The starting design is a 68-residue minibinder with helices and β-strands, and it has no well-defined position on its target, pyrrolidone-carboxylate peptidase from Bacillota. All structures and effects on binding here are computed estimates, not measurements.

Target sequence: MKVLVTGFQPFGTDTMNPAYEAVKLLPNEIAGAEVVKIEIPVVYYKGANIIEEAIEREKPDIVISVGQAGGRAAMTVERVAINLAECPNFADNEGNTPDGRRIQEDGKDAYFATVPVKAMVKNMHDHGIPSAISYSAGTYVCNDVMYNLLYILDKKYPGVKGGFIHVPFDTKQAIGRPITTPSMPIGTIAEALRCCVEAAVENKDDVVIECGTTH

Starting binder sequence: SDDILDFLRERNGRLTEDEVVELIRRVYREFGGDDDDDFYVFADPDDDEFYFYFNGNQYPFYFDDEDQ

Modelled complex:
């Protein structure tokens, strides 16, 4: 079994992105599965294109993309990506500022993660790591990557499971921000990702997404 | 806000995939045109609770089967 895990390149003028820094700290094998790690750009469509190339090359069973949601205090596993790119006031790394554009004209209005989001959150809780399921991935580059990943898997790779995880600021990023800025140590973020990959590998065939937040 | 809360209350927090899409559509219709507003929806798989987060404030939403 093979898991492809992606993290974003540094955003804007940042010198690092904790999403990819935490991905780099993952073991090369988790729960008997090989872990392949790639870095993707903070640019609409280009991240997903690189992921698709990696899917063709590596032929993974599971793809998990990791991005940062600064301001969240907990790890969040995204349940849904919507067919909307809308961030007119905040550009990607190539200056793009879409304002209400569909990501894929022929895609569904939304795609749901096919990884076991409940099991991933529960395994993080079992390791003392705050986490939740999120329904609000946003309409910026992270949602673009998640949407395009699930679209590609739906259209071309129906046996491959896909999902997205948002991480908080690491502790170094909180330095110089307001004193109330939440953060999580990079080692804890990496352990949280390991728990997510472990849960995804162990529950790959148990992905029955119940509607709503109940069991 | 009242529309979103009524939608959830009528369904006791149990949504089909189509109803999740409708919830997201309503959230973005109400808030999606104002990038200054932070709006988040989280769920805890252990407790059947939604957490609405608006501009730094968390507003938990509970349904009646939990003795609330």

## Variant 1

Problem: What is the binding verdict on the binder mutations L15->I and E17->R?

Solution: Unfavorable: predicted binding is weaker. One mutation reshapes a hydrophobic loop residue and the other reverses a charge in helix 2. Neither design docks reliably, so contacts cannot explain the loss. Both mutations are dropped.

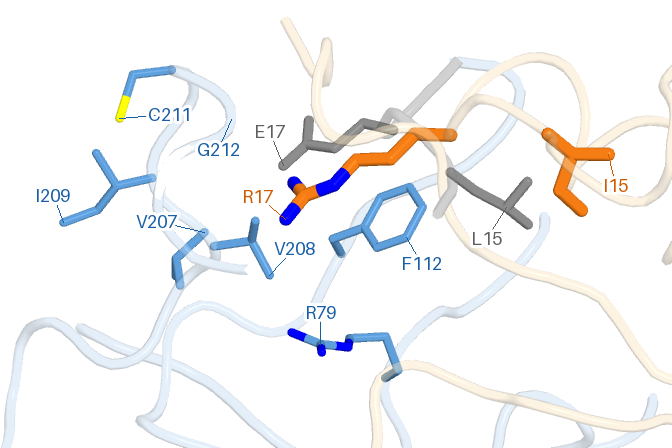
L15->I and E17->R, with old side chains gray, new ones orange, and target residues, including R79, F112 and I209, blue. In every panel, a dashed line is a polar contact in that particular model; a bond that most other predictions lack is treated as absent in the text.

## Variant 2

Problem: After V20->H and Y28->R, does binding go down?

Solution: Yes, it is predicted to fall. Both mutations make helix 2 more polar, possibly removing useful hydrophobic surface, but there is no dependable pose to check this against. The starting design stays.

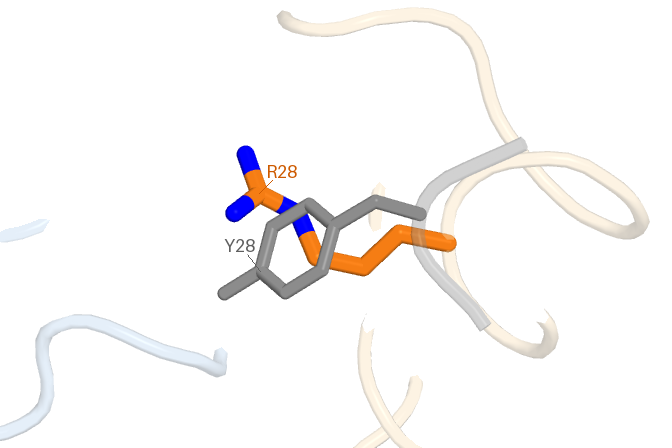
Y28->R, with the old binder laid onto the new pose and no target residue close enough to draw.

## Variant 3

Problem: Can E17->S with F42->Q be regarded as beneficial?

Solution: No, the pair is predicted to be detrimental. Helix 2 loses a negative charge, and strand 1 trades an aromatic ring for a polar amide. The binder's placement remains uncertain, as does the cause, and neither mutation is kept.

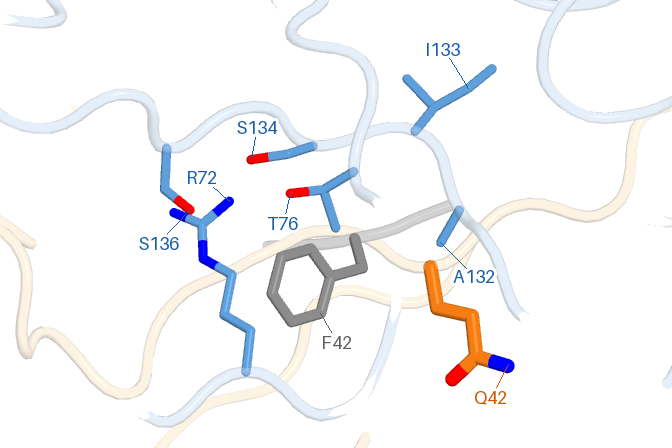
F42->Q, with target residues including A132, I133 and S134.

## Variant 4

Problem: Could G32->A and F42->A weaken the interaction?

Solution: Yes, they are expected to weaken it. A loop loses a flexible glycine and strand 1 loses a bulky ring, again without trustworthy contacts to interpret. The starting design remains the best so far.

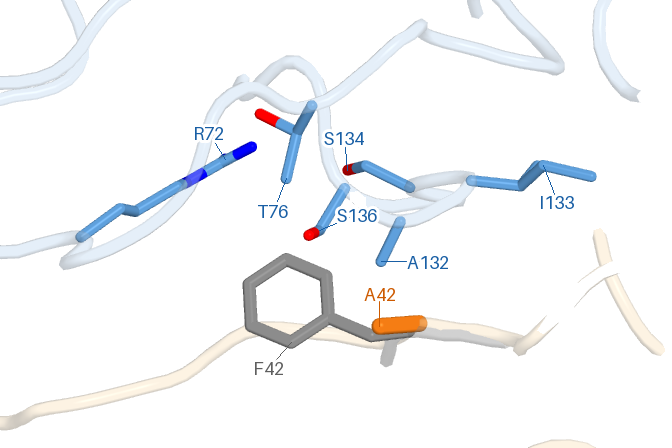
F42->A, with target residues including T76, S134 and S136.

## Variant 5

Problem: Is the F42->L variant a stronger binder than the best design so far?

Solution: Yes, it is predicted to be stronger, and it is kept. The binder now takes a definite position, with L42 in strand 1 resting against target S134, itself in a strand. Leucine is hydrophobic like phenylalanine but smaller, which may let the two strands come together.

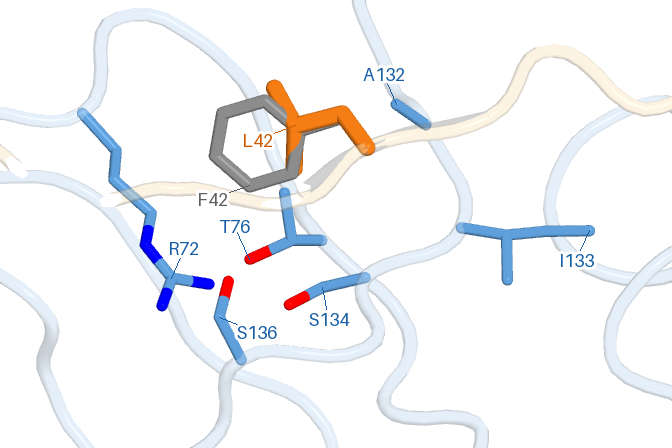
F42->L, with target residues including A132, I133 and S134.

## Variant 6

Problem: Do E17->L and L42->E hurt or help binding?

Solution: They hurt predicted binding badly and are discarded. Binder E17 in helix 2 lies against target R79, F112 and Y135, forming a salt bridge to R79 and a hydrogen bond to Y135. Leucine can make neither bond, while glutamate at binder position 42 puts a charge where leucine meets target S134. The defined pose disappears, and either mutation could be responsible.

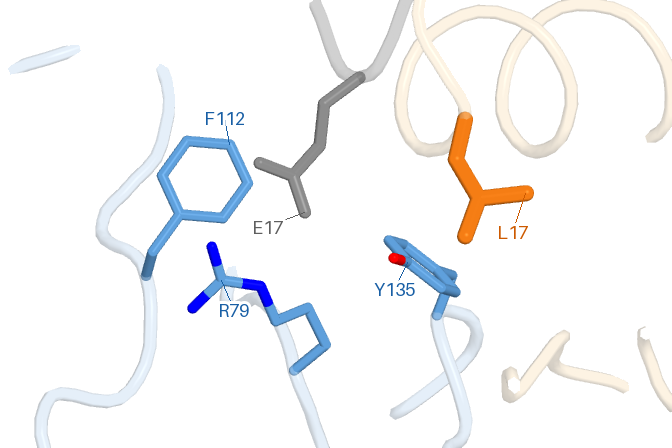
E17->L, with the variant laid onto the earlier design's pose beside target R79, F112 and Y135.

## Variant 7

Problem: What is the verdict on P45->I?

Solution: Unfavorable: modelled binding weakens, so proline stays. This binder loop residue nestles against target K118, V121 and K122, whereas the isoleucine variant has no clear placement. Both side chains are nonpolar, so proline's compact shape or its restraint of the backbone probably matters.

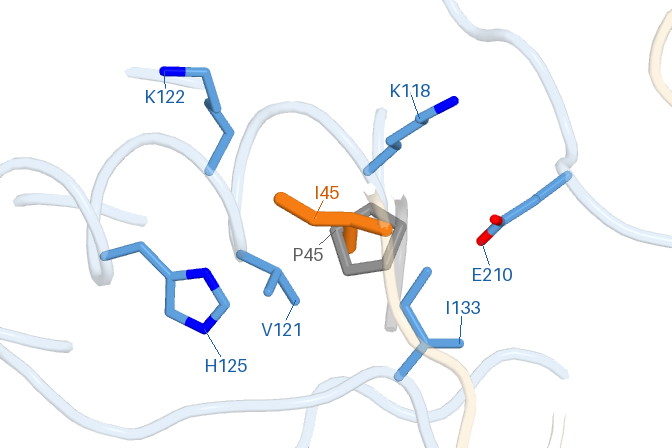
P45->I, with target residues including K118, V121 and K122.

## Variant 8

Problem: Does binding go down after A43->L and F50->R?

Solution: Yes, computed binding goes down, and the pair is dropped. Binder A43 in strand 1 shares a backbone hydrogen bond with target I133, and binder F50 in strand 2 leans on target Y135. The variant no longer docks reliably. Arginine may be a poor substitute for that aromatic contact, though the added bulk at position 43 is not tested separately.

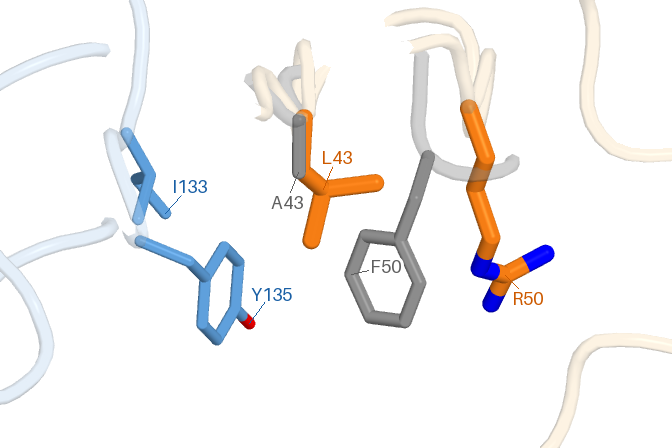
A43->L and F50->R, with target I133 and Y135.

## Variant 9

Problem: Are A43->I and F50->L beneficial for engaging the target?

Solution: No, together they are predicted to be inconsequential, and they are not kept. Binder I43 retains the backbone bond to target I133 and adds packing against it. However, binder L50 makes no lasting contact with target Y135, and binder F39 leaves target S136. The gain and the losses plausibly cancel.

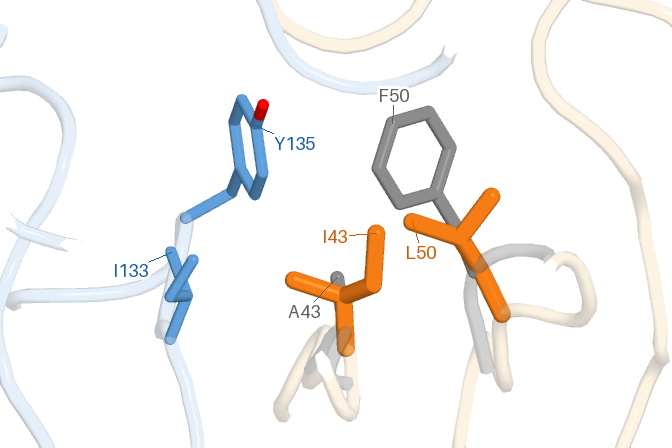
A43->I and F50->L, with target I133 and Y135.

## Variant 10

Problem: Could D34->E weaken the interaction?

Solution: Yes, it is expected to, and it is set aside. Binder D34, in a loop, hydrogen-bonds to target N89. Glutamate carries the same charge one carbon farther out, yet the pose becomes uncertain. The longer acid may fit poorly, but the contacts do not show why.

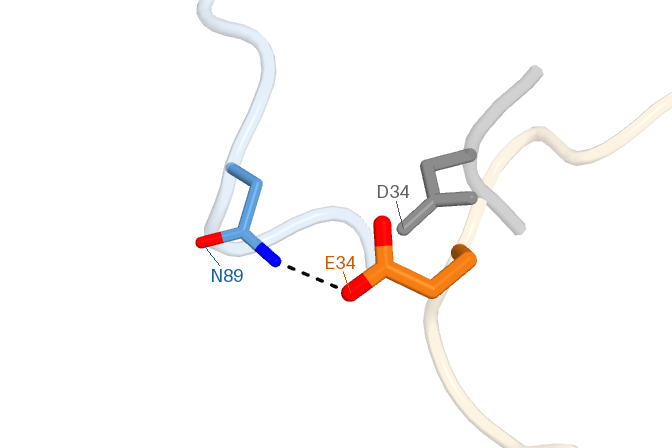
D34->E, with target N89.

## Variant 11

Problem: Does the variant with V21->L and L42->Y bind more strongly than the best design so far?

Solution: No, it is predicted to be far weaker and is rejected. Binder V21 in helix 2 sits against target V80 and F112, and binder L42 against target S134. Both replacements are larger, so crowding at either site could explain why the binder loses its settled position.

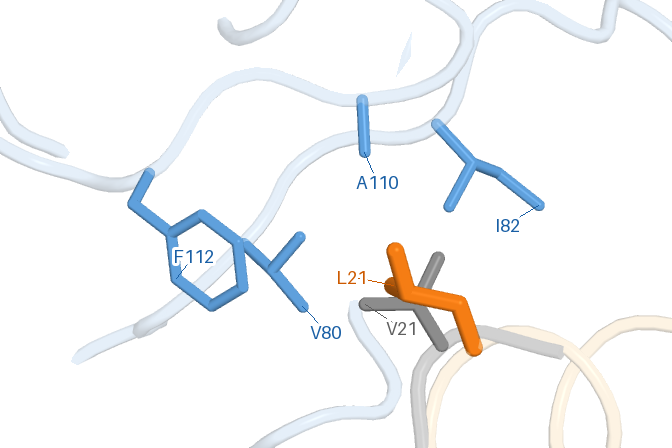
V21->L, with target V80, I82, A110 and F112.

## Variant 12

Problem: Does combining D34->E with L42->S hurt or help?

Solution: It hurts predicted binding greatly, and neither mutation is kept. No reliable pose remains to support the contacts with target N89 and S134. Because D34->E alone costs less, L42->S appears to add to the damage, perhaps because serine is too small and polar to replace leucine's packing.

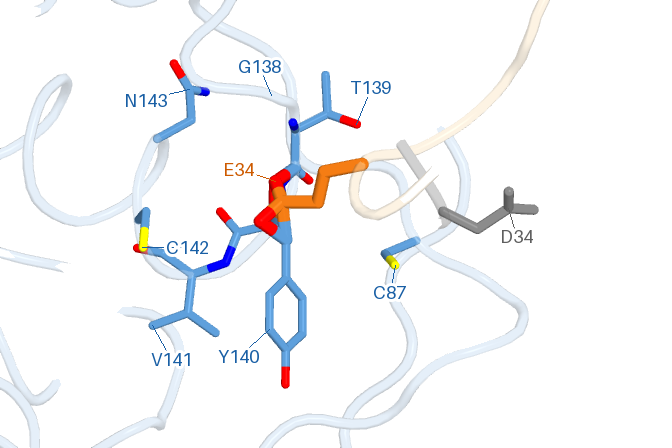
D34->E, with target residues including C87, T139 and Y140.

## Variant 13

Problem: What is the binding verdict on D34->V with D46->E?

Solution: Favorable: predicted binding is stronger, and both loop mutations carry forward. Binder V34 gives up the hydrogen bond to target N89, and binder E46 only grazes target K122, where D46 forms a salt bridge. Binder P45 gains contact with target I133, while binder Y40 loses its packing against target R72. The lost polar bonds thus seem dispensable, but these contacts do not clearly explain the gain.

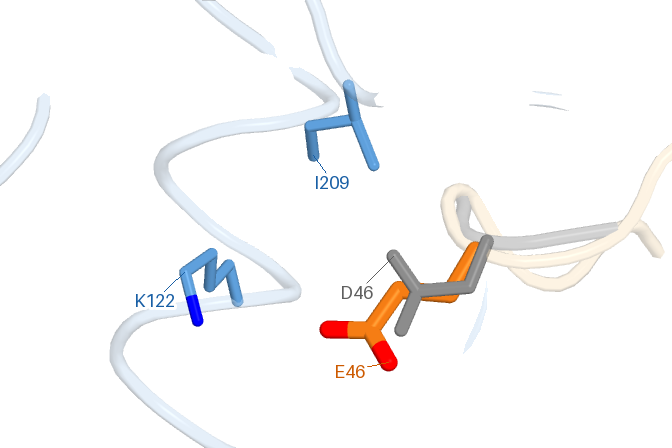
D46->E, with target K122 and I209.

## Variant 14

Problem: After R14->E and D65->S, does binding fall?

Solution: Yes, it falls in the prediction, so both are dropped. Neither binder loop position touches the target consistently, before or after. The binder becomes more negative overall, which might matter at a distance, but direct contacts offer no explanation.

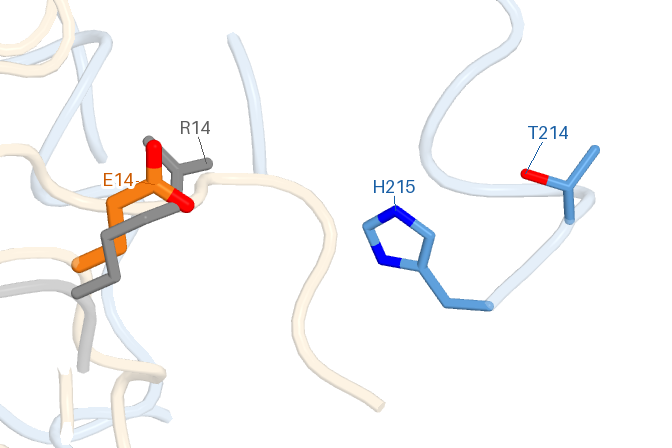
R14->E, with target T214 and H215.

## Variant 15

Problem: Can A43->L with F63->L be considered beneficial?

Solution: Yes, the pair is predicted to be beneficial and is kept. Binder L43 preserves the backbone bond to target I133 and adds side-chain packing against I133 and Y135. In strand 3, binder residue 63 shifts from target H215 to C211. The added hydrophobic contact plausibly helps, although neither mutation is isolated. The result also points to F50->R as the likelier cause of the loss in variant 8.

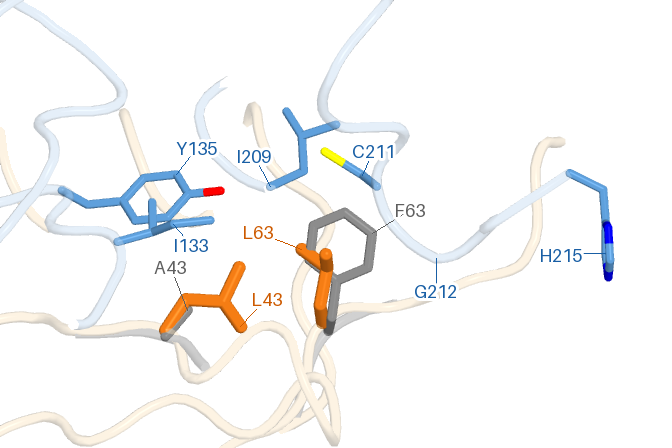
A43->L and F63->L, with target residues including I133, Y135, C211 and H215.

## Variant 16

Problem: Could L8->I, R25->L and G33->A weaken the interaction?

Solution: That is unlikely; they are predicted to strengthen it, and all are kept. Binder position 8 in helix 1 has no steady contact either way. In helix 2, L25 keeps arginine's packing against target I82 but loses its salt bridge to target D109. Binder loop residue 33 now brushes target C87 and P88 as well as E86 and T139, while binder E17 loses packing against target R79. Leucine may suit the hydrophobic I82 better, but the credit cannot be divided.

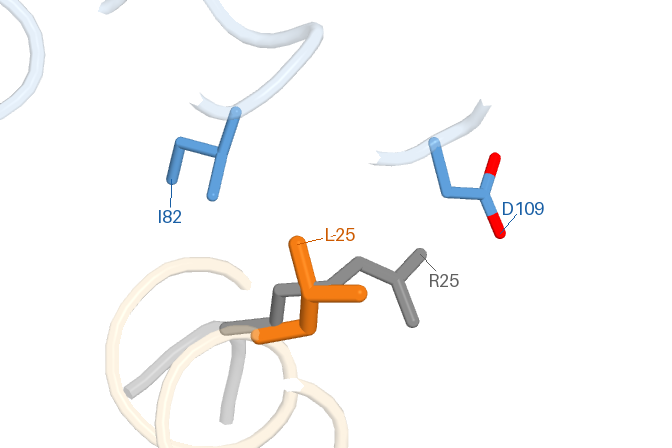
R25->L, with target I82 and D109.

## Variant 17

Problem: Is the variant with G32->D and Y40->E a stronger binder than the best design so far?

Solution: Yes, it is modelled as stronger, and both mutations are kept. In strand 1, binder Y40 only skims target S136, whereas E40 forms a salt bridge with target R72. Binder loop residue 32 goes from a glancing contact with target E86 to placing a like charge near it, presumably a cost.

Elsewhere, binder Y28 trades its packing and hydrogen bond with target G138 for contact with target L84. Binder A33 and V41 gain packing against target P88 and S136 respectively, and binder R29 no longer sits near the like-charged target R102. The salt bridge and these shifts may together outweigh the repulsion.

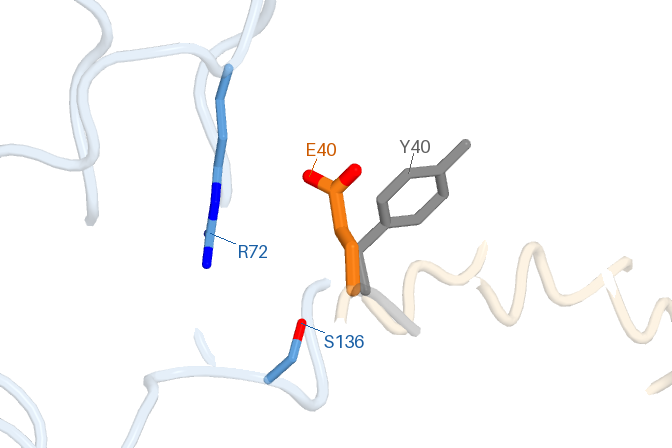
Y40->E, with target R72 and S136.

## The final design

Variant 17 is the best overall, with far better predicted binding than the start and a confidently modelled interface. It carries L8->I, R25->L, G32->D, G33->A, D34->V, Y40->E, F42->L, A43->L, D46->E and F63->L.

Final binder sequence: SDDILDFIRERNGRLTEDEVVELILRVYREFDAVDDDDFEVLLDPEDDEFYFYFNGNQYPFYLDDEDQ

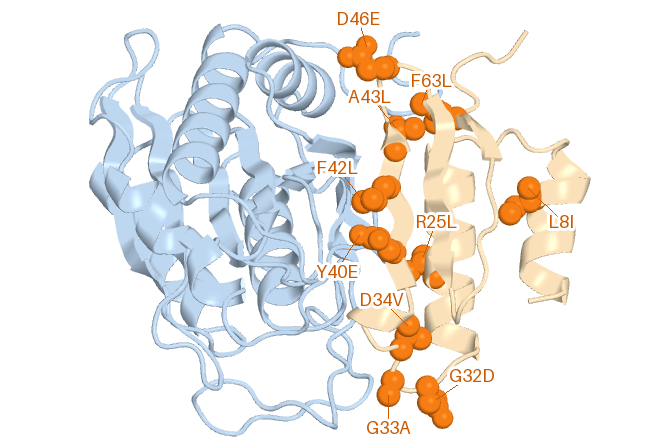
The final complex, with the target pale blue, the binder pale orange, and side chains that differ from the start as orange spheres.

## What this target wants

The predictions favor a binder strand that pairs with the target's backbone, through hydrogen bonds from binder V41 and L43 to target Y135 and I133 respectively. Between them, binder position 42 does best with a medium-sized hydrophobic side chain, and leucine there is the only gain traced to a single mutation. Flanking this stretch, the binder's acidic E40 meets target R72, its rigid P45 fits against target K118, V121 and I133, and its E46 hydrogen-bonds to target H125.

They also favor a largely hydrophobic face on helix 2. Binder V21 covers target V80 and F112, binder L25 and Y28 cover target I82, and Y28 extends to target L84 and T139. Target Y135 is a hub, surrounded by nonpolar binder residues V20, I24, V41, L43 and F50. Glutamate at binder position 17 both hydrogen-bonds to that tyrosine and pairs with target R79.

The predictions argue against aromatic, polar or very small residues at binder position 42, isoleucine in place of P45, and glutamate at 34. More tentatively, since these mutations come only in pairs, they disfavor removing the acid at 17, enlarging V21, making positions 20 and 28 more polar, and placing arginine at 50. Polar bonds to target N89, D109 and K122 appear expendable, provided the strand pairing and hydrophobic packing remain.